Substitutions in a nanobody against a DUF1488 domain-containing protein

The target is a DUF1488 domain-containing protein from Pseudomonadota.

Target sequence: MSGRTEGPWAYQEQSDAYTHIVRGPNNRFICQLSQDSSGEIERTARLISAAPEMRDELQMLCDVLEAGADPLPVEVDARIAFARAAIAKANGEQP

Starting nanobody, numbered sequentially along the chain: QLQLVESGGGLVQPGGSLRLSCEASGFTVTDYLMAWYRQAPGKQRELVAFIIDNEYLDYADSVKGRFTISRDNAKNTVYLQMNSLRPEDTAIYYCAKIERLSDGRKDDYWGKGTPVTVSS

In silico complex, binder last:
């Protein structure tokens, strides 16, 4: 099987404050960070979990800007909305 | 058959309130960015509010603090609660389904709109 594990990824919510795991679709294991109760490791794991969305939004922004015509207002709105959502996920803000 | 049906528009005095509803069928609203846009006569359609899930949402600066977007997943319906309405809010309000991996021209879907008039 070739290819990268597609998103979305998610921080695995657990009762154990020391275990920091990122998983993909169908509970696919992506990574585990250092076992540590500090909030820093959790925040780092949440940043990693947002990587697919952040990469996709950067790609789509480049596509819109490279199209050779001014984007429609709705295209700009969508890029901003989804980019802000990816940033919120990276920062550990709710969804 | 995909549909977006807006309702709740009407005439209201400045300072009044209206609640717009957007009932979706043919897809699940939680799977998409759902948005309210508005278009006043002679102006371009502008984003008013969007919701990706119950927790991630935002508003145009001109309506922040006055408008609230929300979603009832059981009814597959998106709402726009509009308070402290001003004459400048007069427009046709459109519900829209926006796909993340779309160029915004082909895969987006728009309702027919519901008119809101705020008399001065």
């Amino acid at each position: 099987m070739s290819g990268r594990t597609e998103g979305p990824w998610a921080y695995q919510e657990q009762s154990d404050a020391y275990t920091h795991i990122v998983r993909g679709p169908n509970n696919r294991f992506i990574c585990q960070l250092s076992q540590d109760s500090s909030g820093e490791i959790e925040r780092t794991a949440r940043l990693i979990s947002a990587a697919p969305e952040m990469r996709d939004e950067l790609q789509m922004l480049c596509d819109v800007l490279e199209a050779g015509a001014d984007p429609l207002p709705v295209e700009v709105d969508a890029r901003i909305a989804f980019a802000r959502a990816a940033i919120a996920k990276a920062n550990g803000e709710q969804p | 058959q995909l549909q977006l049906v807006e309702s709740g528009g009407g005439l209201v005095q400045p300072g009044g309130s209206l609640r717009l509803s957007c009932e979706a069928s043919g897809f699940t609203v939680t799977d998409y960015l759902m948005a309210w846009y508005r278009q006043a006569p002679g102006k371009q359609r502008e984003l008013v509010a969007f919701i990706i899930d119950n927790e991630y949402l935002d508003y145009a600066d001109s309506v922040k603090g006055r408008f609230t977007i929300s979603r009832d997943n059981a009814k597959n319906t998106v709402y726009l609660q509009m308070n402290s309405l001003r004459p400048e809010d007069t427009a046709i309000y459109y519900c829209a389904k926006i796909e993340r991996l779309s160029d915004g021209r082909k895969d987006d879907y728009w309702g027919k709109g519901t008119p809101v008039t705020v008399s001065s």

All structures and outcomes here are computed predictions, and none has been measured in a lab.

The first mutant carries Y56G in the binder's CDR2, and predicted binding is reduced. In the starting design, Y56 lies against R84, A85 and A88 on a target helix. With glycine there, the binder cannot be placed reliably. Glycine removes the ring and loosens the backbone, and either effect could be responsible. The starting design remains the baseline, the best design so far and the one on which the next mutant is built.

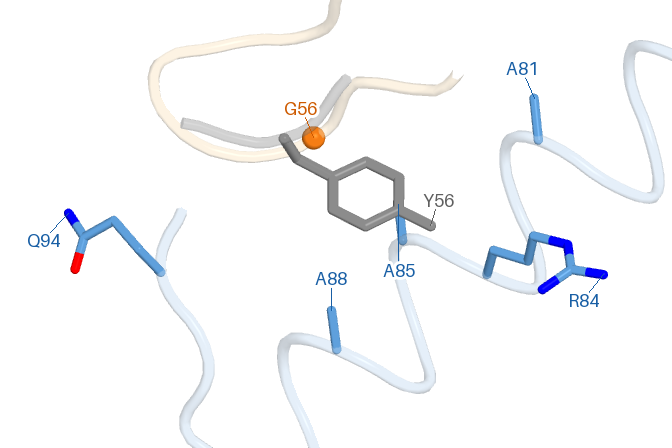
Y56G overlaid on the earlier pose near target R84, A85 and A88, with the old side chain in gray, the new residue in orange and target residues in blue. These views use one predicted model apiece and draw its polar contacts as dashes; the text goes by what most predictions agree on, which may be fewer bonds.

At the same position, Y56F makes computed binding go up. Phenylalanine covers target R84, A85 and A88 just as tyrosine does, and binder D58 gains a salt bridge with R84. The only chemical difference is the missing hydroxyl. A plain ring may be better suited to a patch of alanine methyl groups and the aliphatic stem of an arginine, and the salt bridge may also contribute. Y56F is carried forward into the baseline.

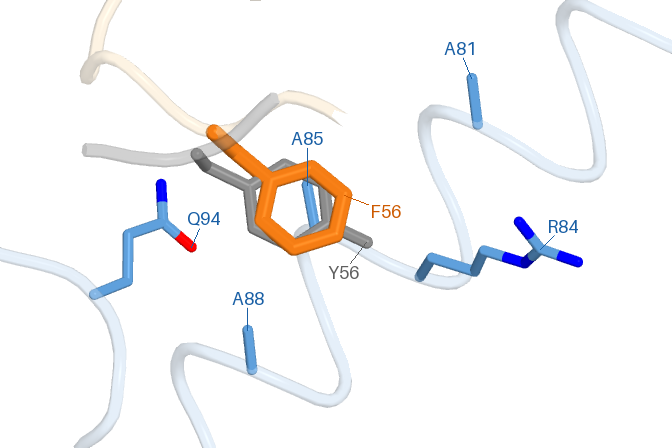
Y56F beside target A81, R84, A85 and A88.

The CDR3 substitution E99Y is predicted to be very harmful. Binder E99 only grazes target F82, yet the tyrosine mutant has no dependable binding mode. So slight a contact does not explain so large a loss. A bulky ring might disturb the loop that presents the binder's neighboring R100.

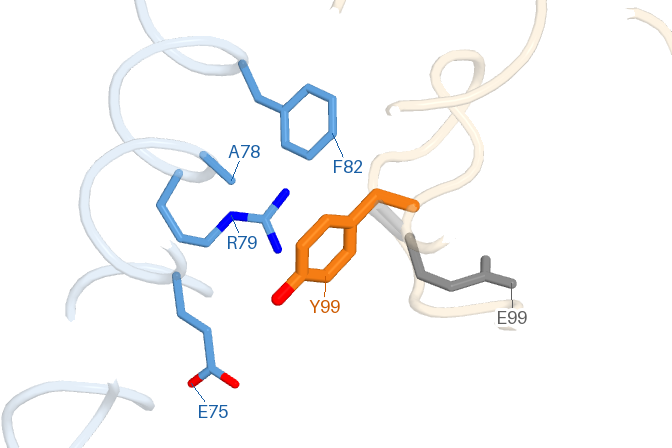
E99Y with target E75, A78, R79 and F82.

With R100F, one step along CDR3, computed binding goes down sharply. In the baseline, R100 forms a salt bridge with target E57, rests against M60 and F82, and makes a backbone hydrogen bond with R79. Phenylalanine leaves the complex poorly defined. It offers a nonpolar surface but cannot pair with E57, and it probably cannot follow the path of the long, flexible arginine.

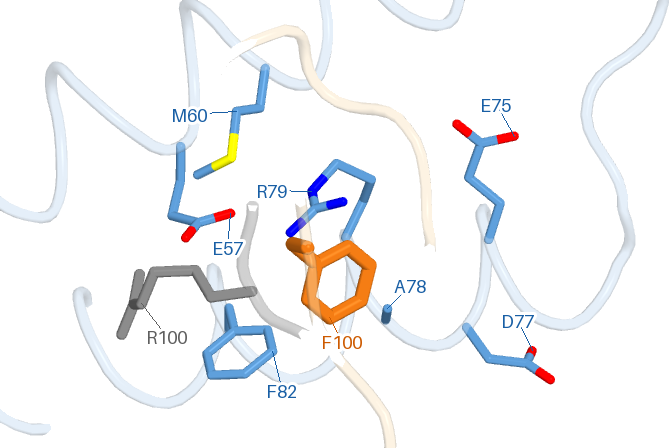
R100F overlaid on the earlier pose, among target E57, M60, R79 and F82.

S102P, also in CDR3, is computed to be strongly unfavorable. Binder S102 has no lasting contact with the target, so lost contacts cannot account for the mutant's uncertain placement. Proline restricts the backbone and removes an amide hydrogen, which may prevent the loop from taking the shape it uses at the interface.

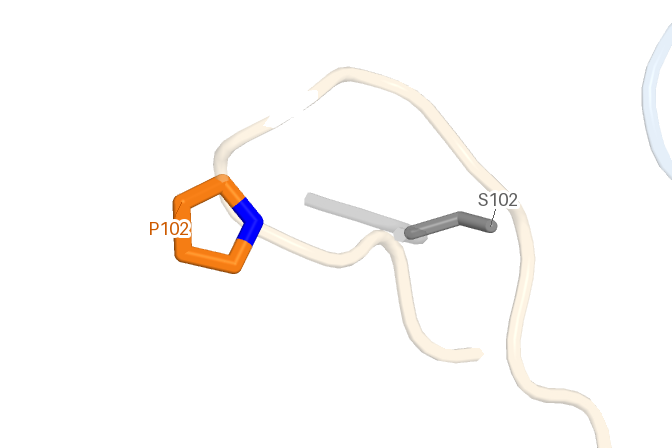
S102P overlaid on the earlier pose, with no target residue near enough to draw.

In CDR2, F50W greatly reduces predicted binding. Binder F50 sits against target A81, whose small side chain lets a ring come close to the helix. With tryptophan, no convincing arrangement of the two proteins emerges. The likely reading is that this space accommodates a phenyl ring but not the wider indole.

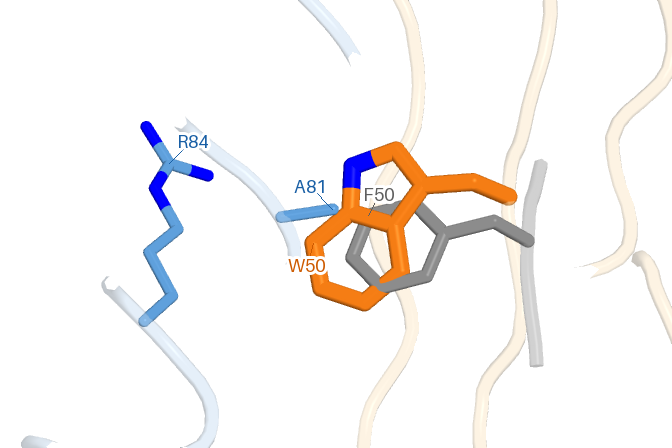
F50W next to target A81 and R84.

Returning to binder position 56 with F56A sends computed binding far down. The baseline's ring spans target R84, A85 and A88, whereas the alanine mutant has no settled position on the target. A methyl group is presumably too short to cover this patch. Taken with the glycine and tyrosine variants, the result suggests that the ring matters and the hydroxyl is dispensable. F56 stays.

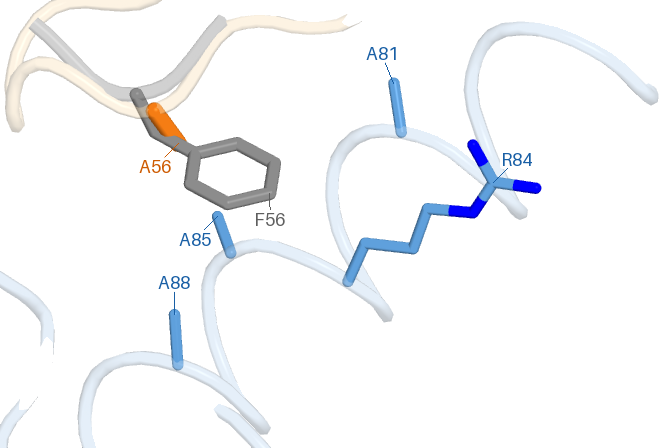
F56A overlaid on the earlier pose, facing target A81, R84, A85 and A88.

Predicted binding is improved by D107L in CDR3. The aspartate has no consistent partner on the target, while leucine lies against target E75. Elsewhere, binder E55 recovers the contact with target P95 that it has in the starting design, and binder D108 meets target V74. Leucine may help by covering the carbon portion of E75, by removing a negative charge near that acidic residue, or both. The baseline now carries Y56F and D107L.

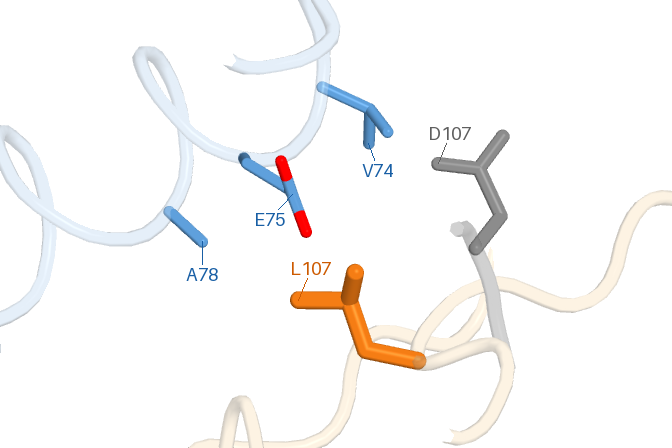
D107L beside target V74, E75 and A78.

On this baseline, F50T in CDR2 is predicted to be highly harmful. The contact between the binder's ring and target A81 is lost, and the nanobody adopts a different pose in which T50 only brushes target V74. A small, polar, branched side chain apparently cannot fill the space that phenylalanine occupies, which suggests that F50 helps set the binder's orientation.

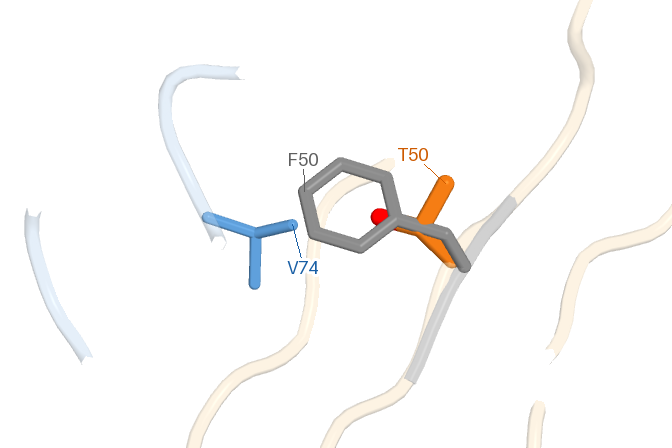
F50T near target V74, with the earlier binder overlaid on the mutant's pose.

The CDR1 mutant L33Y shows a large reduction in predicted binding. Binder L33 makes a nonpolar contact with target F82, which the binder's R100 also touches. The tyrosine mutant cannot be positioned with any certainty. Its longer, stiffer side chain and polar tip may crowd the residues gathered around F82.

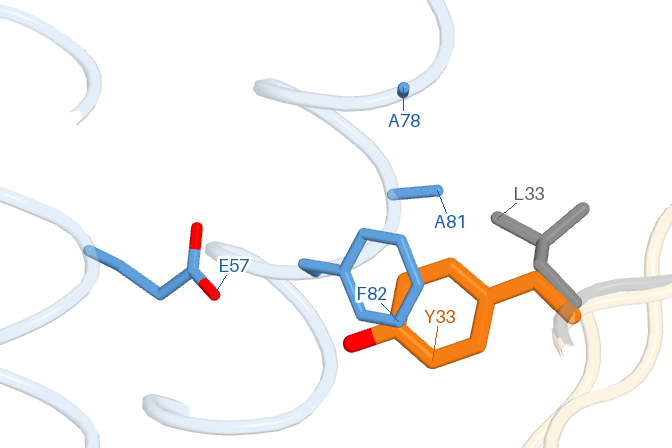
L33Y overlaid on the earlier pose, near target E57, A78, A81 and F82.

R100F is tried again, now with L107 in the same loop, and is computed to be very unfavorable. The arginine still pairs with target E57, touches M60 and F82, and has its backbone hydrogen bond with R79. Phenylalanine again yields no trustworthy complex, so the added contact at binder position 107 does not appear to make R100 any more replaceable.

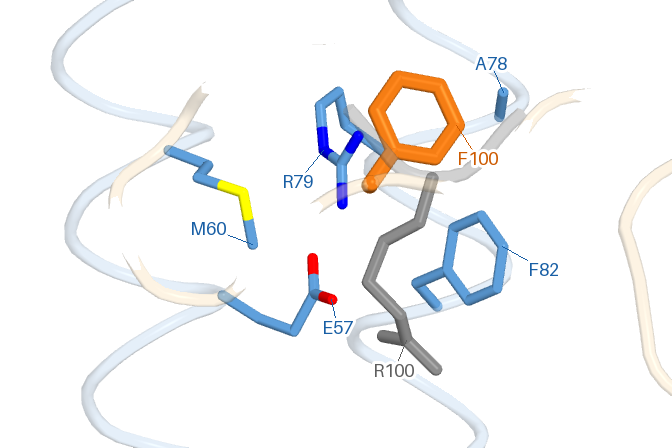
R100F among target E57, M60, A78, R79 and F82.

With R100M, computed binding also goes down steeply. Methionine is flexible and unbranched, so it could in principle imitate the arginine stem against target M60 and F82, but the mutant's binding mode is unresolved. Since both a rigid and a flexible nonpolar replacement fare badly, the charged tip that reaches target E57 is probably a key part of what R100 supplies.

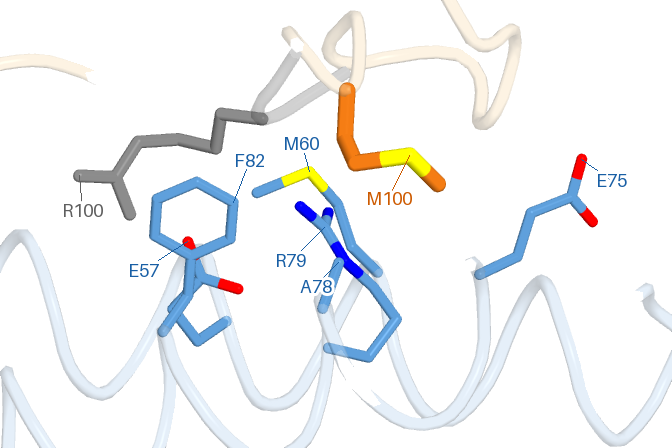
R100M with target E57, M60, R79 and F82.

L107A shortens the CDR3 leucine, and predicted binding is much reduced. Leucine reaches target E75, while the alanine mutant has no well-defined place on the target. Alanine is as uncharged as leucine, so removing the original aspartate's charge seems insufficient to explain the benefit of D107L. Side-chain bulk probably matters, although the contacts do not explain why aspartate supports a defined complex and alanine does not.

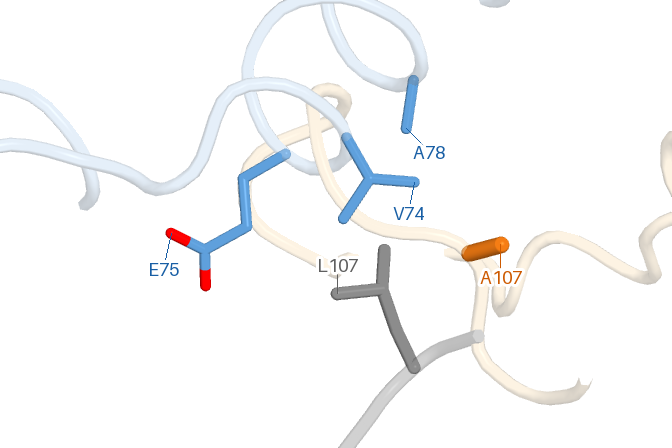
L107A overlaid on the earlier pose, by target V74, E75 and A78.

Repeating F50W on the baseline that includes L107 is predicted to be severely harmful. F50 rests on target A81 as before, and tryptophan once more leaves the binder's placement in doubt. With the smaller threonine and the larger tryptophan both far behind phenylalanine, this CDR2 position appears to have a narrow tolerance for size and shape.

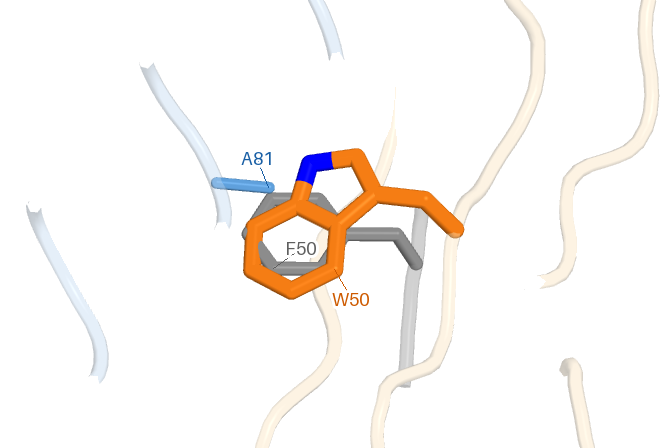
F50W opposite target A81.

In CDR1, L33V lowers computed binding by a wide margin. Leucine touches target F82, whereas valine gives no reliable bound structure. Valine is still nonpolar, but it is shorter and branches closer to the backbone, so it may fall short of the ring. Together with L33Y, this points to a need for leucine's particular reach and shape.

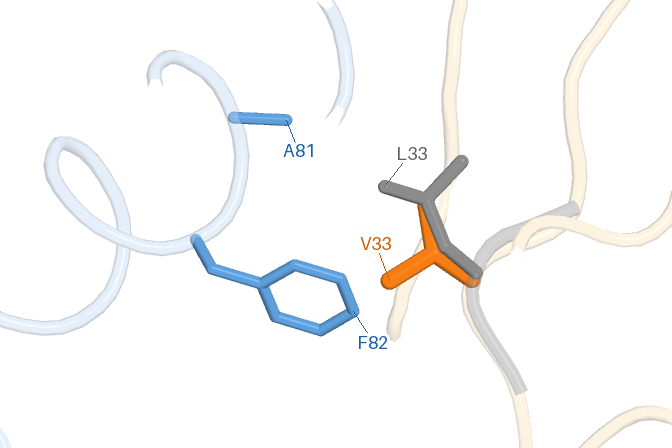
L33V overlaid on the earlier pose, near target A81 and F82.

The CDR2 substitution E55I is computed to be highly unfavorable. Binder E55 lies against P95 in the loop at the end of the target chain, and with isoleucine the complex becomes uncertain. A nonpolar residue might be expected to suit proline, so the contact alone does not explain the loss. Branching next to the backbone may fit this part of CDR2 poorly.

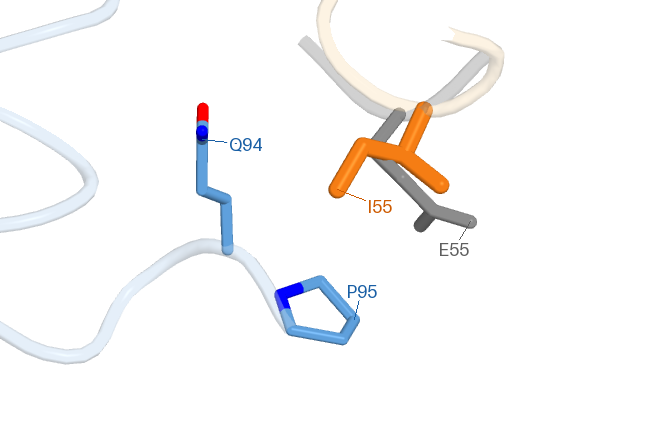
E55I beside target Q94 and P95.

At the same position, E55W improves predicted binding. Where glutamate touches only target P95, tryptophan extends across A88 and K89 on the helix and E93, Q94 and P95 in the following loop. The binder's framework residue W110 also regains its contact with target V74. Given the isoleucine result, the benefit probably comes from the indole's broad, flat surface bridging helix and loop, more than from hydrophobicity or loss of charge alone. E55W joins the baseline.

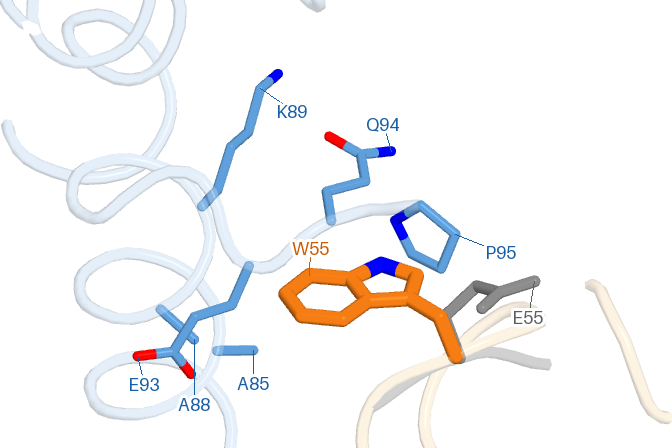
E55W with target A88, K89, E93, Q94 and P95.

The best design of the series combines E55W, Y56F and D107L. Its predicted binding is greatly improved over the starting design, and its modelled interface carries moderate confidence.

Final nanobody: QLQLVESGGGLVQPGGSLRLSCEASGFTVTDYLMAWYRQAPGKQRELVAFIIDNWFLDYADSVKGRFTISRDNAKNTVYLQMNSLRPEDTAIYYCAKIERLSDGRKLDYWGKGTPVTVSS

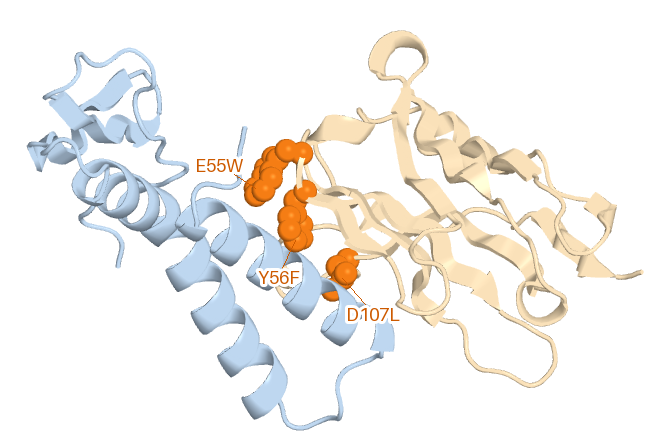
The whole final complex, with the target in pale blue, the binder in pale orange and the substituted side chains W55, F56 and L107 as orange spheres.

The predictions favor a binder that covers the target's helical surface from V74 to K89 with closely fitted, mostly nonpolar side chains. In CDR2, that means phenylalanine at 50 against target A81, phenylalanine at 56 over R84, A85 and A88, and tryptophan at 55 reaching from the helix to the terminal loop. In CDR1, leucine at 33 suits target F82. In CDR3, they favor leucine at 107 against target E75, and arginine at 100, which pairs with target E57 while lying along M60 and F82.

Other binder residues complete the modelled interface, though their preferences are untested. Framework Y37 and L47 meet target D77, with Y37 supplying a hydrogen bond. Binder I52 touches target A81 and F82, binder L101 touches target M60, and binder I98, D108 and W110 gather around target V74.

On the binder, the predictions argue against replacing R100 with a nonpolar residue, trimming positions 56 or 107 to very small side chains, making positions 33 or 50 larger or smaller, and placing isoleucine at 55. They also disfavor tyrosine at 99 and proline at 102, so CDR3 residues with little target contact should not be assumed free to change.